# Designing an antibody against a DUF4351 protein

The target is a DUF4351 domain-containing protein from Nostocales.

Target sequence: MRESVIYQDIQQEKALSIVIRQLRRKVGTVPPAQLLKIQALDSTQLDDLAEALLDFSDLTDLEAWLAQNQS

Starting antibody Fv, with heavy (H:) and light (L:) chains each numbered sequentially: VH: QVQLVQSGAEVKKPGASVKVSCKAFGYISNIRLLHWVRQAPGQGLEWVGWISPEEGLTRYAQKFQGRVTMTRDTSISTAYMELSRLRSDDTAVYYCARQNKLNNNPTLDYWGQGTMVTVSS VL: DIQMTQSPSSVSASVGDRVTIACQASQSIRNRLNWYQQRPGKAPQLLIYKASNLQSGVPSRFSGSGSGTDFTLTINSLQPEDFATYYCQQSKWSYWTFGGGTKLEIK

This is the structural model for those sequences.
């Protein structure tokens, strides 16, 4: 059980890192305020963002997505 | 508790514009996003878009892009939806609704009473 | 856009019956599905969020289930106040869509 929790934390950190790299390719530099919001997403929301970013053109698409989907 | 009170019914001609208001009793700044949803007579619900009252950020359904404008006046806790170049198929009840997040999932948990907009020649 | 298909479009039932309403998404929406109840002449009200969680104040005779593309709303022991139209709505994608609605009528 303890090992399972550690494994899940590592998977979340890896997924987050990949999503941030992909976002930078799609929309450029992501402001720190936006990065904090992305880091607060649960795993399901992070998966949703990973799919949505494929259609992003600029930072305003990220802003709108976060406004609609953040905690 | 937040209550959303909308402006009264409107009758418009094709080609005109209509501006519907939605006043929040409580703090409009406590509303993260305010959505607009319409319902034509005898038909289902159709999402129009949202506005962030604090930031003024908007997102519109593609069907309404170019015809809808959502604004707000935070000093009077009021949001607005303006629809231009009206057609008869824009006849509907227009609702404003508050987005809330339950278990990190966006929902529409409080709705205004609706505003009937009738477009007739 | 994600198509949300509800079935049936209408159902007649008696007080005390069990009723099941289906909602199907054209693509996976995981569990990002909400259900709303709309009584005649009234605004919709949130009933169930995230597929299976009851909104505060909703009676336990309501339940939701499903994930991916197939979802159901079940009403156990139907009551007179449950005669209304029910809408599913996906919240996974940027442009929200509602199902076409299911009208529940008294038999």
């Amino acid at each position: 059980m303890r090992e399972s929790v550690i494994y899940q934390d590592i998977q979340q950190e890896k997924a987050l890192s990949i999503v941030i790299r992909q976002l930078r390719r799609k929309v450029g530099t992501v402001p720190p305020a936006q990065l904090l919001k992305i880091q607060a997403l649960d795993s399901t929301q992070l998966d949703d963002l990973a799919e949505a970013l494929l259609d992003f053109s600029d930072l305003t698409d990220l802003e709108a997505w976060l406004a609609q989907n953040q905690s | 508790q937040v209550q959303l009170v909308q402006s009264g019914a409107e009758v418009k001609k094709p080609g005109a514009s209509v501006k519907v208001s939605c006043k929040a009793f409580g703090y409009i700044s406590n509303i993260r996003l305010l959505h607009w949803v319409r319902q034509a007579p005898g038909q289902g619900l159709e999402w129009v878009g949202w506005i962030s009252p604090e930031e003024g950020l908007t997102r519109y359904a593609q069907k309404f892009q170019g015809r809808v404008t959502m604004t707000r006046d935070t000093s009077i806790s009021t949001a607005y939806m303006e629809l231009s170049r009206l057609r008869s198929d824009d006849t509907a009840v227009y609702y404003c609704a508050r987005q809330n997040k339950l278990n990190n999932n966006p929902t529409l948990d409080y709705w205004g009473q609706g505003t009937m907009v009738t477009v007739s020649s | 856009d994600i198509q949300m298909t509800q079935s049936p479009s209408s159902v007649s039932a008696s007080v005390g019956d069990r009723v099941t309403i289906a909602c199907q998404a054209s693509q996976s929406i995981r569990n990002r599905l909400n259900w709303y109840q709309q009584r005649p002449g009234k605004a919709p009200q949130l009933l169930i969020y995230k597929a299976s969680n009851l909104q505060s104040g909703v009676p336990s005779r309501f339940s939701g289930s499903g994930s991916g593309t197939d979802f159901t709303l079940t009403i156990n022991s139907l009551q007179p106040e449950d005669f209304a139209t029910y809408y599913c709505q996906q919240s996974k994608w940027s442009y929200w869509t509602f199902g076409g609605g299911t009208k529940l009528e008294i038999k």

All structures and binding effects here are computed and would need confirming by experiment.

## 1. H:R32L and H:N104M

What happens when H:R32L in CDR-H1 and H:N104M in CDR-H3 make two polar positions hydrophobic?

Predicted affinity decreases sharply, and the candidate cannot be placed reliably on the target. H:R32 sits near the like charge of K37 (target residues carry no prefix), while H:N104 hydrogen-bonds to D42. Losing that bond may outweigh any relief from repulsion, but the two effects cannot be separated.

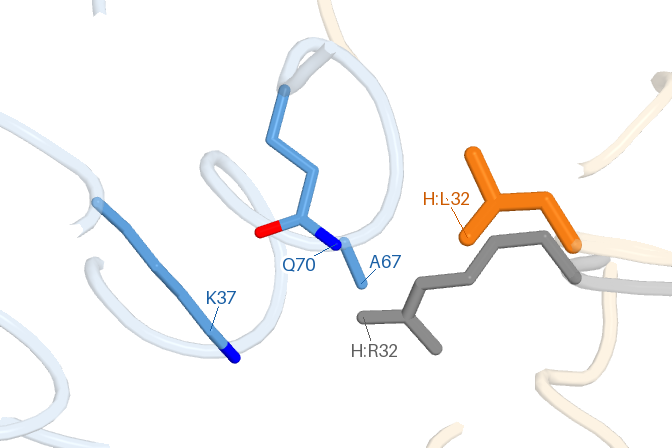
H:R32L is overlaid on the earlier pose, with the old side chain gray, the new one orange and target residues K37, A67 and Q70 blue. In every panel, a dashed line is a polar contact in that particular model; only those that persist from model to model count as bonds in the text.

## 2. H:L33N

How does H:L33N, an amide of about leucine's size, fare in CDR-H1?

The calculation disfavors it and leaves its binding geometry uncertain. H:L33 rests against A67 and Q68 on a target helix, and in the starting design a polar side chain may be a poor substitute for that nonpolar contact.

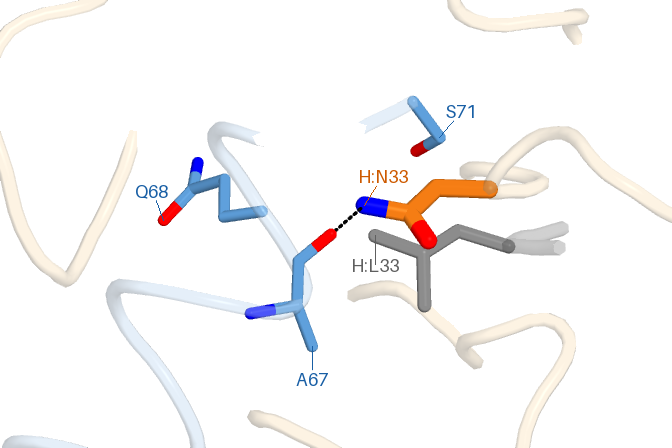
H:L33N is shown with target residues A67, Q68 and S71.

## 3. L:W93T

What does shrinking a CDR-L3 side chain with L:W93T do?

Predicted binding is essentially unchanged, so the starting design remains the current lead. Tryptophan lies against E51, whereas threonine only grazes Q68. The large ring apparently earns little beside that acidic residue.

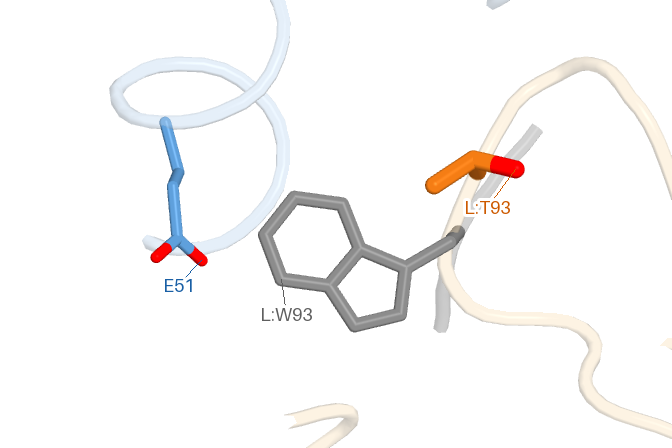
L:W93T appears beside target residue E51.

## 4. H:R32S

Does removing a CDR-H1 charge with H:R32S matter?

Predicted affinity stays about level, and the replacement is not kept. Serine removes the like-charge pairing with K37 but finds no lasting partner, while L:W93 moves from E51 to F56. Arginine seems dispensable here, suggesting that candidate 1 suffers from the incoming leucine, from H:N104M or from both.

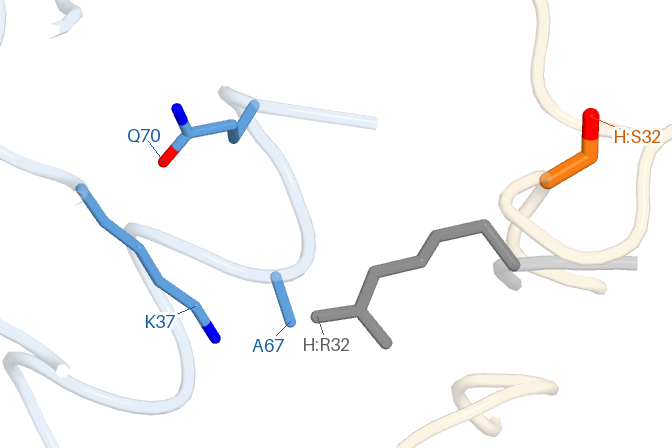
H:R32S is shown with target residues K37, A67 and Q70.

## 5. H:R59T

What about removing an arginine from CDR-H2, with H:R59T?

This is predicted to impair binding. H:R59 forms a salt bridge with D61 and lies along A64. The candidate has no dependable modelled orientation, but short, neutral threonine cannot supply the ion pair, which probably explains the loss.

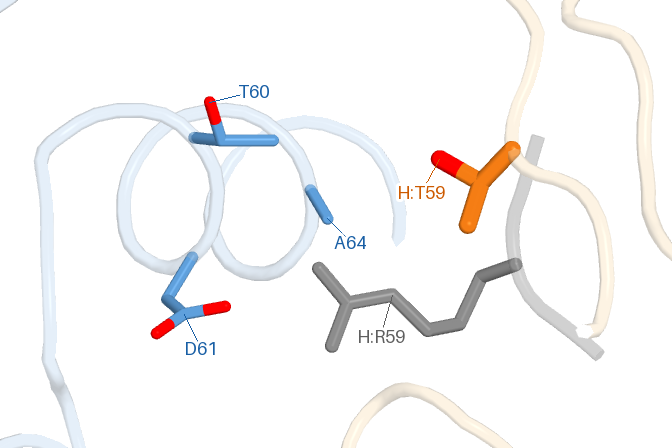
H:R59T appears with target residues T60, D61 and A64.

## 6. H:K101R and L:W96L

How do H:K101R in CDR-H3 and L:W96L in CDR-L3 behave together?

Predicted binding is much weaker, with no clear docking arrangement. In the current lead, H:K101 touches S71 and L:W96 presses against Q68. Arginine keeps the charge but adds bulk, and leucine stays hydrophobic but lacks the broad ring. Either change of shape could be responsible.

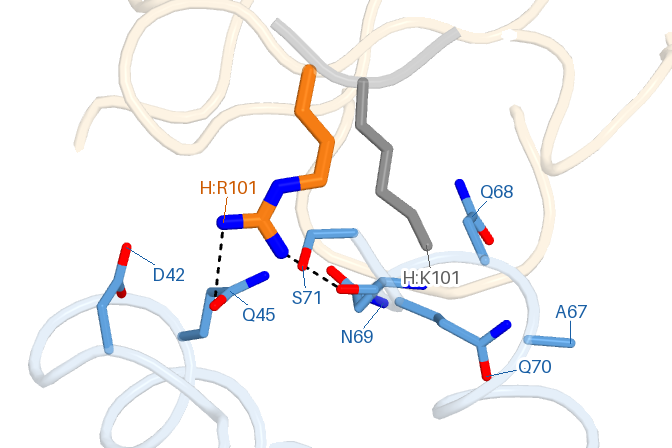
H:K101R is shown with target residues including D42, Q45, Q68 and S71.

## 7. H:L33Q

What does a longer amide do in CDR-H1, with H:L33Q?

It is strongly disfavored by the calculation, and its contacts cannot be assigned with confidence. As with asparagine, giving up leucine's nonpolar fit against A67 and Q68 seems costly in this setting, and extra reach does not compensate.

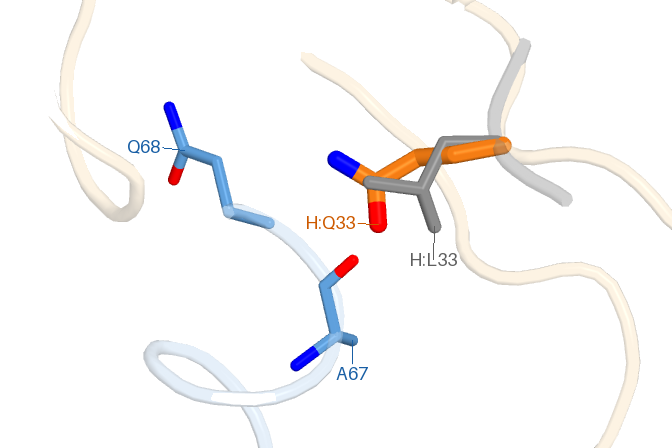
H:L33Q is overlaid on the earlier pose beside target residues A67 and Q68.

## 8. H:W50T, H:Q99L and L:W93R

What follows from combining H:W50T in CDR-H2, H:Q99L in CDR-H3 and L:W93R in CDR-L3?

Predicted affinity decreases greatly, and no trustworthy complex emerges. H:W50 covers A64, A67 and Q68 and hydrogen-bonds to Q68, while H:Q99 bonds to the Q68 backbone. Threonine cannot span that surface, and leucine's side chain cannot hydrogen-bond. These losses plausibly exceed anything arginine offers near E51, though none is tested alone.

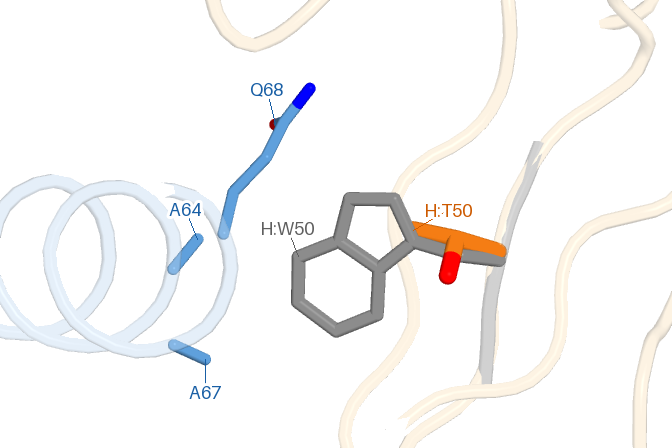
H:W50T is overlaid on the earlier pose with target residues A64, A67 and Q68.

## 9. L:S94M

How does a longer, nonpolar side chain, L:S94M, suit CDR-L3?

Predicted affinity increases, and this candidate becomes the current lead. The position keeps its backbone hydrogen bond to Q68, and methionine also reaches W65. Its flexible, sulfur-containing side chain suits an aromatic surface, so the added contact is the likely benefit.

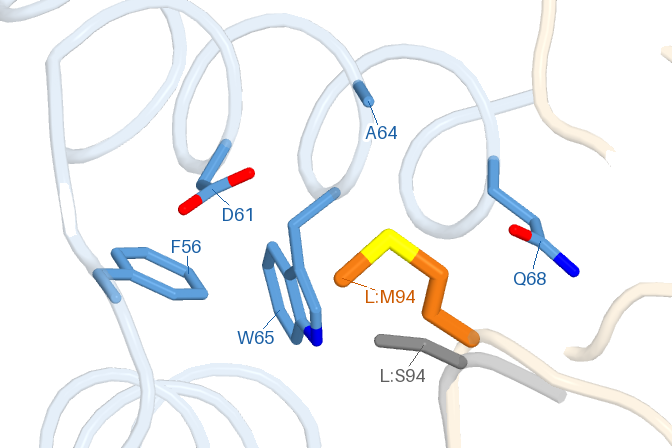
L:S94M is shown with target residues including A64, W65 and Q68.

## 10. H:R59P, H:N103L and H:P106N

What if H:R59P in CDR-H2 joins H:N103L and H:P106N in CDR-H3?

The calculation disfavors the combination and gives it no settled placement. In the current lead, H:R59 pairs with D61, bonds to the T60 backbone and touches A64. H:N103 has no persistent partner, and H:P106 merely brushes Q68. Losing arginine is the natural suspect, given candidate 5, although moving prolines could also reshape both loops.

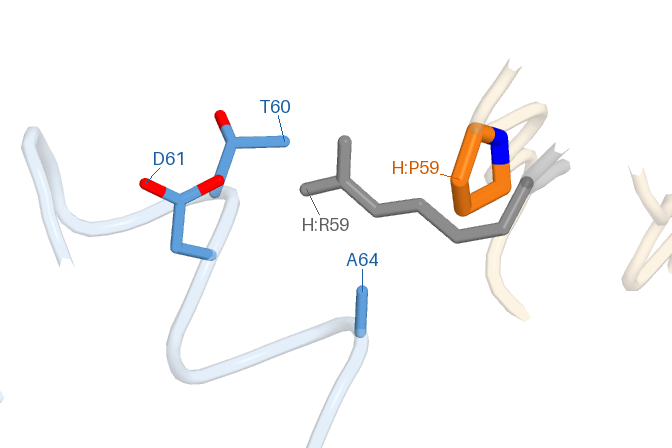
H:R59P appears with target residues T60, D61 and A64.

## 11. L:W93S

With methionine now next door, what does L:W93S do in CDR-L3?

It is predicted to improve binding and is carried forward. Tryptophan at this stage leans on A52, while serine makes only glancing contact with Q68. Those contacts do not explain the gain, though removing the ring might let the loop settle more comfortably.

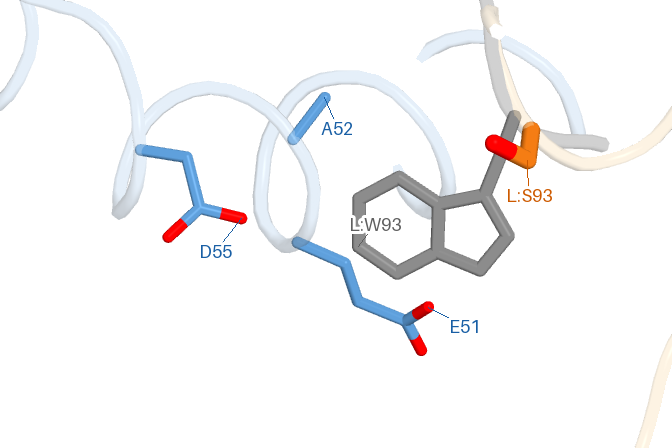
L:W93S is shown with target residues E51, A52 and D55.

## 12. L:M94S

What happens if L:M94S now restores the original serine in CDR-L3?

Predicted binding becomes far weaker, so methionine stays. The backbone hydrogen bond to Q68 survives, but side-chain contact with A64 and W65 disappears, and H:L57 also loses touch with A64. Together with candidate 9, this suggests that covering this nonpolar patch matters.

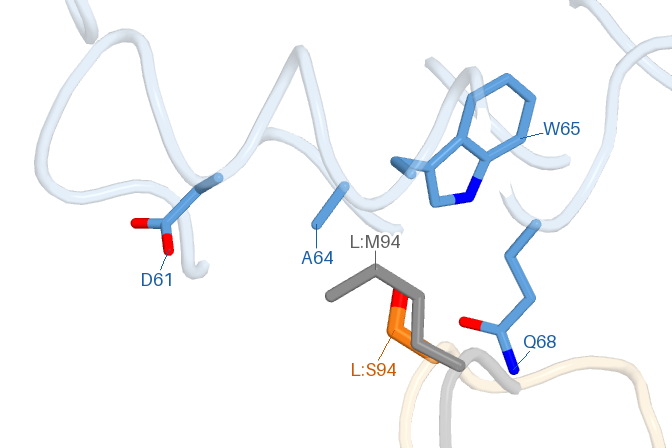
L:M94S appears with target residues D61, A64, W65 and Q68.

## 13. H:L33W, H:Q99D and H:P106Y

How does the interface respond to H:L33W in CDR-H1 with H:Q99D and H:P106Y in CDR-H3?

The set is predicted to impair binding severely, leaving the bound arrangement unresolved. In the current lead, H:L33 contacts A67, Q68 and S71, H:Q99 bonds to the backbones of Q68 and S71, and H:P106 skims Q68. Large rings may crowd this region, and aspartate lacks glutamine's reach and hydrogen-bond donor.

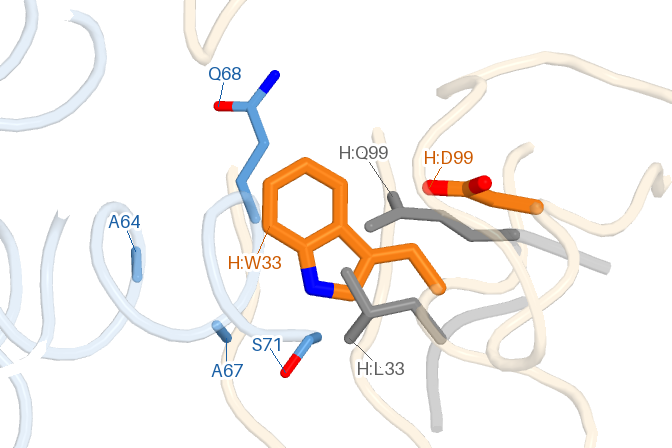
H:L33W and H:Q99D are shown with target residues A64, A67, Q68 and S71.

## 14. H:N105G and L:M94T

What comes of two smaller residues, H:N105G in CDR-H3 and L:M94T in CDR-L3?

The pair is favored by the calculation and joins the current lead. Threonine still covers A64 and W65, perhaps through the methyl group that serine lacks, although the backbone bond to Q68 is gone. Neither residue at H:105 holds a target contact, but glycine may free the loop to bend.

The antibody also shifts position. H:E55 gains a salt bridge with K37, H:R32 meets Q70 and H:P106 settles against Q68. Meanwhile, H:W50 stops packing against Q68, and H:K101 lets go of Q70. Neither replacement can take the credit alone.

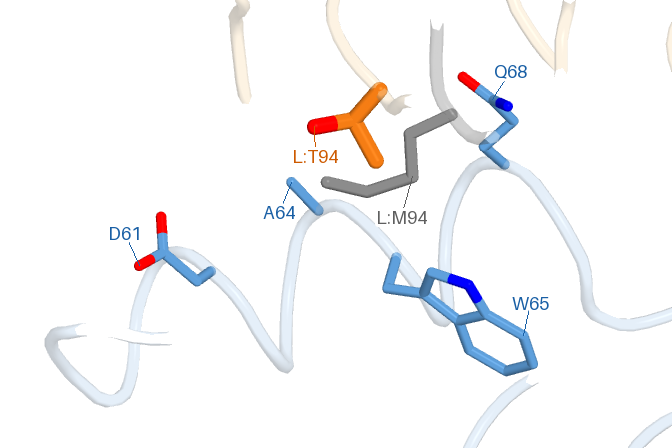
L:M94T appears with target residues D61, A64, W65 and Q68.

## 15. H:P106L

What is the effect of exchanging a CDR-H3 proline for leucine, H:P106L?

Predicted affinity decreases, so proline stays. Leucine keeps the contact with Q68 and adds N69, while H:R32 gains a hydrogen bond to the Q70 backbone. The contacts therefore do not account for the result. Proline's rigid ring may hold a useful loop shape.

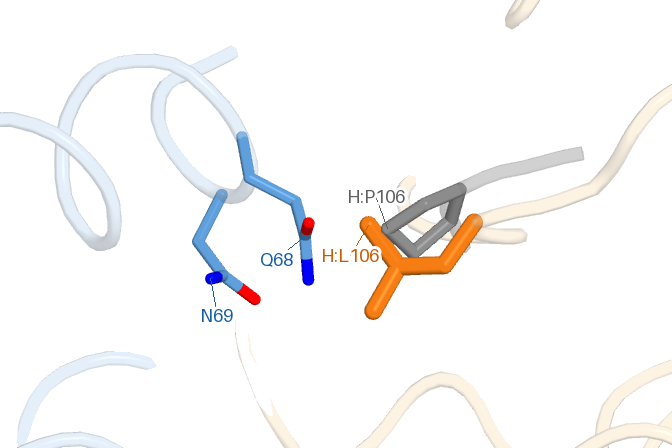
H:P106L is shown with target residues Q68 and N69.

## 16. H:L33N, H:K101N and L:R32K

How do H:L33N in CDR-H1, H:K101N in CDR-H3 and L:R32K in CDR-L1 fare together?

Predicted binding is stronger, and all three enter the current lead. H:N33 has only faint contact with A67 and Q68, where leucine sits snugly. However, H:N101 trades lysine's slight touch on S71 for a hydrogen bond to the Q68 backbone, and L:K32 preserves the salt bridge with D48.

Elsewhere, H:N104 bonds to D42, H:R32 swaps packing against Q70 for a bond to its backbone, and H:E54 takes over K37 from H:E55. H:W50 loses its hydrogen bond to Q68. Since H:L33N alone is disfavored in candidate 2, the new surroundings may either accommodate it or offset its cost.

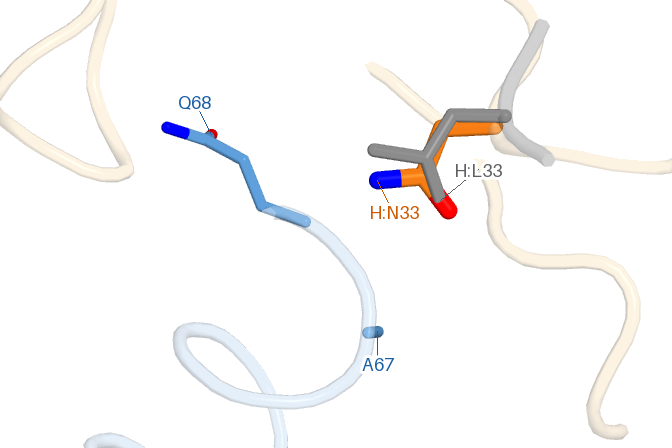
H:L33N appears beside target residues A67 and Q68.

## 17. H:N33L, H:E54D and L:S93Q

What if H:N33L returns leucine to CDR-H1, alongside H:E54D in CDR-H2 and L:S93Q in CDR-L3?

The calculation disfavors this candidate, and the current lead stands. Leucine regains close contact with A67 and Q68, H:W50 picks up A67, and L:Q93 keeps serine's backbone bond to Q68. The shorter H:D54 loses the salt bridge with K37, a possible cause, but H:E55 steps in, so the explanation remains uncertain.

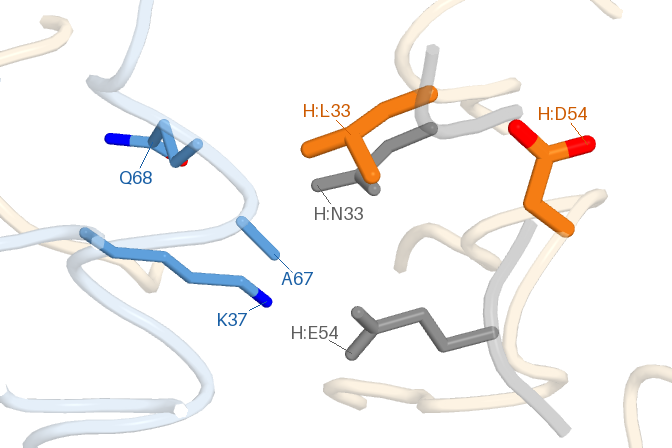
H:N33L and H:E54D are shown with target residues K37, A67 and Q68.

## 18. L:W96L

What does L:W96L in CDR-L3 do on its own?

Predicted affinity decreases steeply, and tryptophan is retained. Its ring both lies against Q68 and hydrogen-bonds to it, whereas leucine scarcely reaches Q68 and has no side-chain donor. H:R32 also loses its bonds to the Q70 and S71 backbones. The ring probably anchors the wider interface, which may help explain candidate 6.

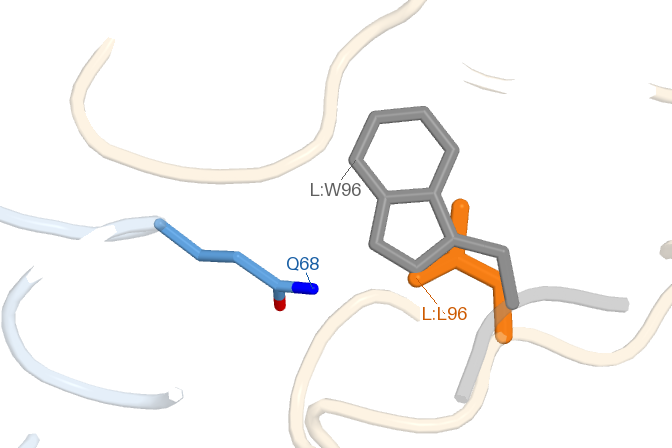
L:W96L appears beside target residue Q68.

## The resulting design

Candidate 16 is the best overall, with much stronger predicted binding than the starting design. It carries H:L33N, H:K101N, H:N105G, L:R32K, L:W93S and L:S94T, and its interface is modelled with confidence.

Final sequence: VH: QVQLVQSGAEVKKPGASVKVSCKAFGYISNIRNLHWVRQAPGQGLEWVGWISPEEGLTRYAQKFQGRVTMTRDTSISTAYMELSRLRSDDTAVYYCARQNNLNNGPTLDYWGQGTMVTVSS VL: DIQMTQSPSSVSASVGDRVTIACQASQSIRNKLNWYQQRPGKAPQLLIYKASNLQSGVPSRFSGSGSGTDFTLTINSLQPEDFATYYCQQSKSTYWTFGGGTKLEIK

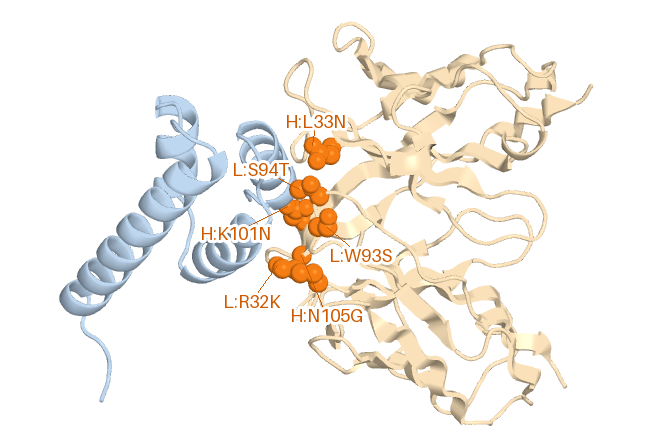
The final complex shows the target in pale blue and the antibody in pale orange, with side chains that differ from the start as orange spheres.

## What this target wants from a binder

The predictions favor an interface built around Q68. The amides of H:Q99 and H:N101 bond to its backbone, the backbones of L:S91 and L:S93 bond to it as well, and L:W96 and H:P106 fit against it. Nearby, A64 and W65 suit a side chain with nonpolar surface at L:94, either methionine or threonine, while H:W50 and H:L57 also cover A64.

Around this core, the favored design matches charges: H:R59 with D61, L:R30 with D48 and E51, L:K32 with D48, and H:E54 with K37. Of these, only H:R59 is tested alone. Hydrogen bonds from H:N104 to D42 and Q45, and from H:R32 to the target's tail, complete the rim.

Some preferences depend on context. Serine is favored over tryptophan at L:93 with methionine beside it, and asparagine at H:33 appears in a favored candidate only alongside other replacements. The calculations argue against removing the charge at H:59, putting leucine at L:96 or H:106, and returning L:94 to serine. They also advise caution with combined replacements that strip hydrogen-bonding groups or add large rings around Q68.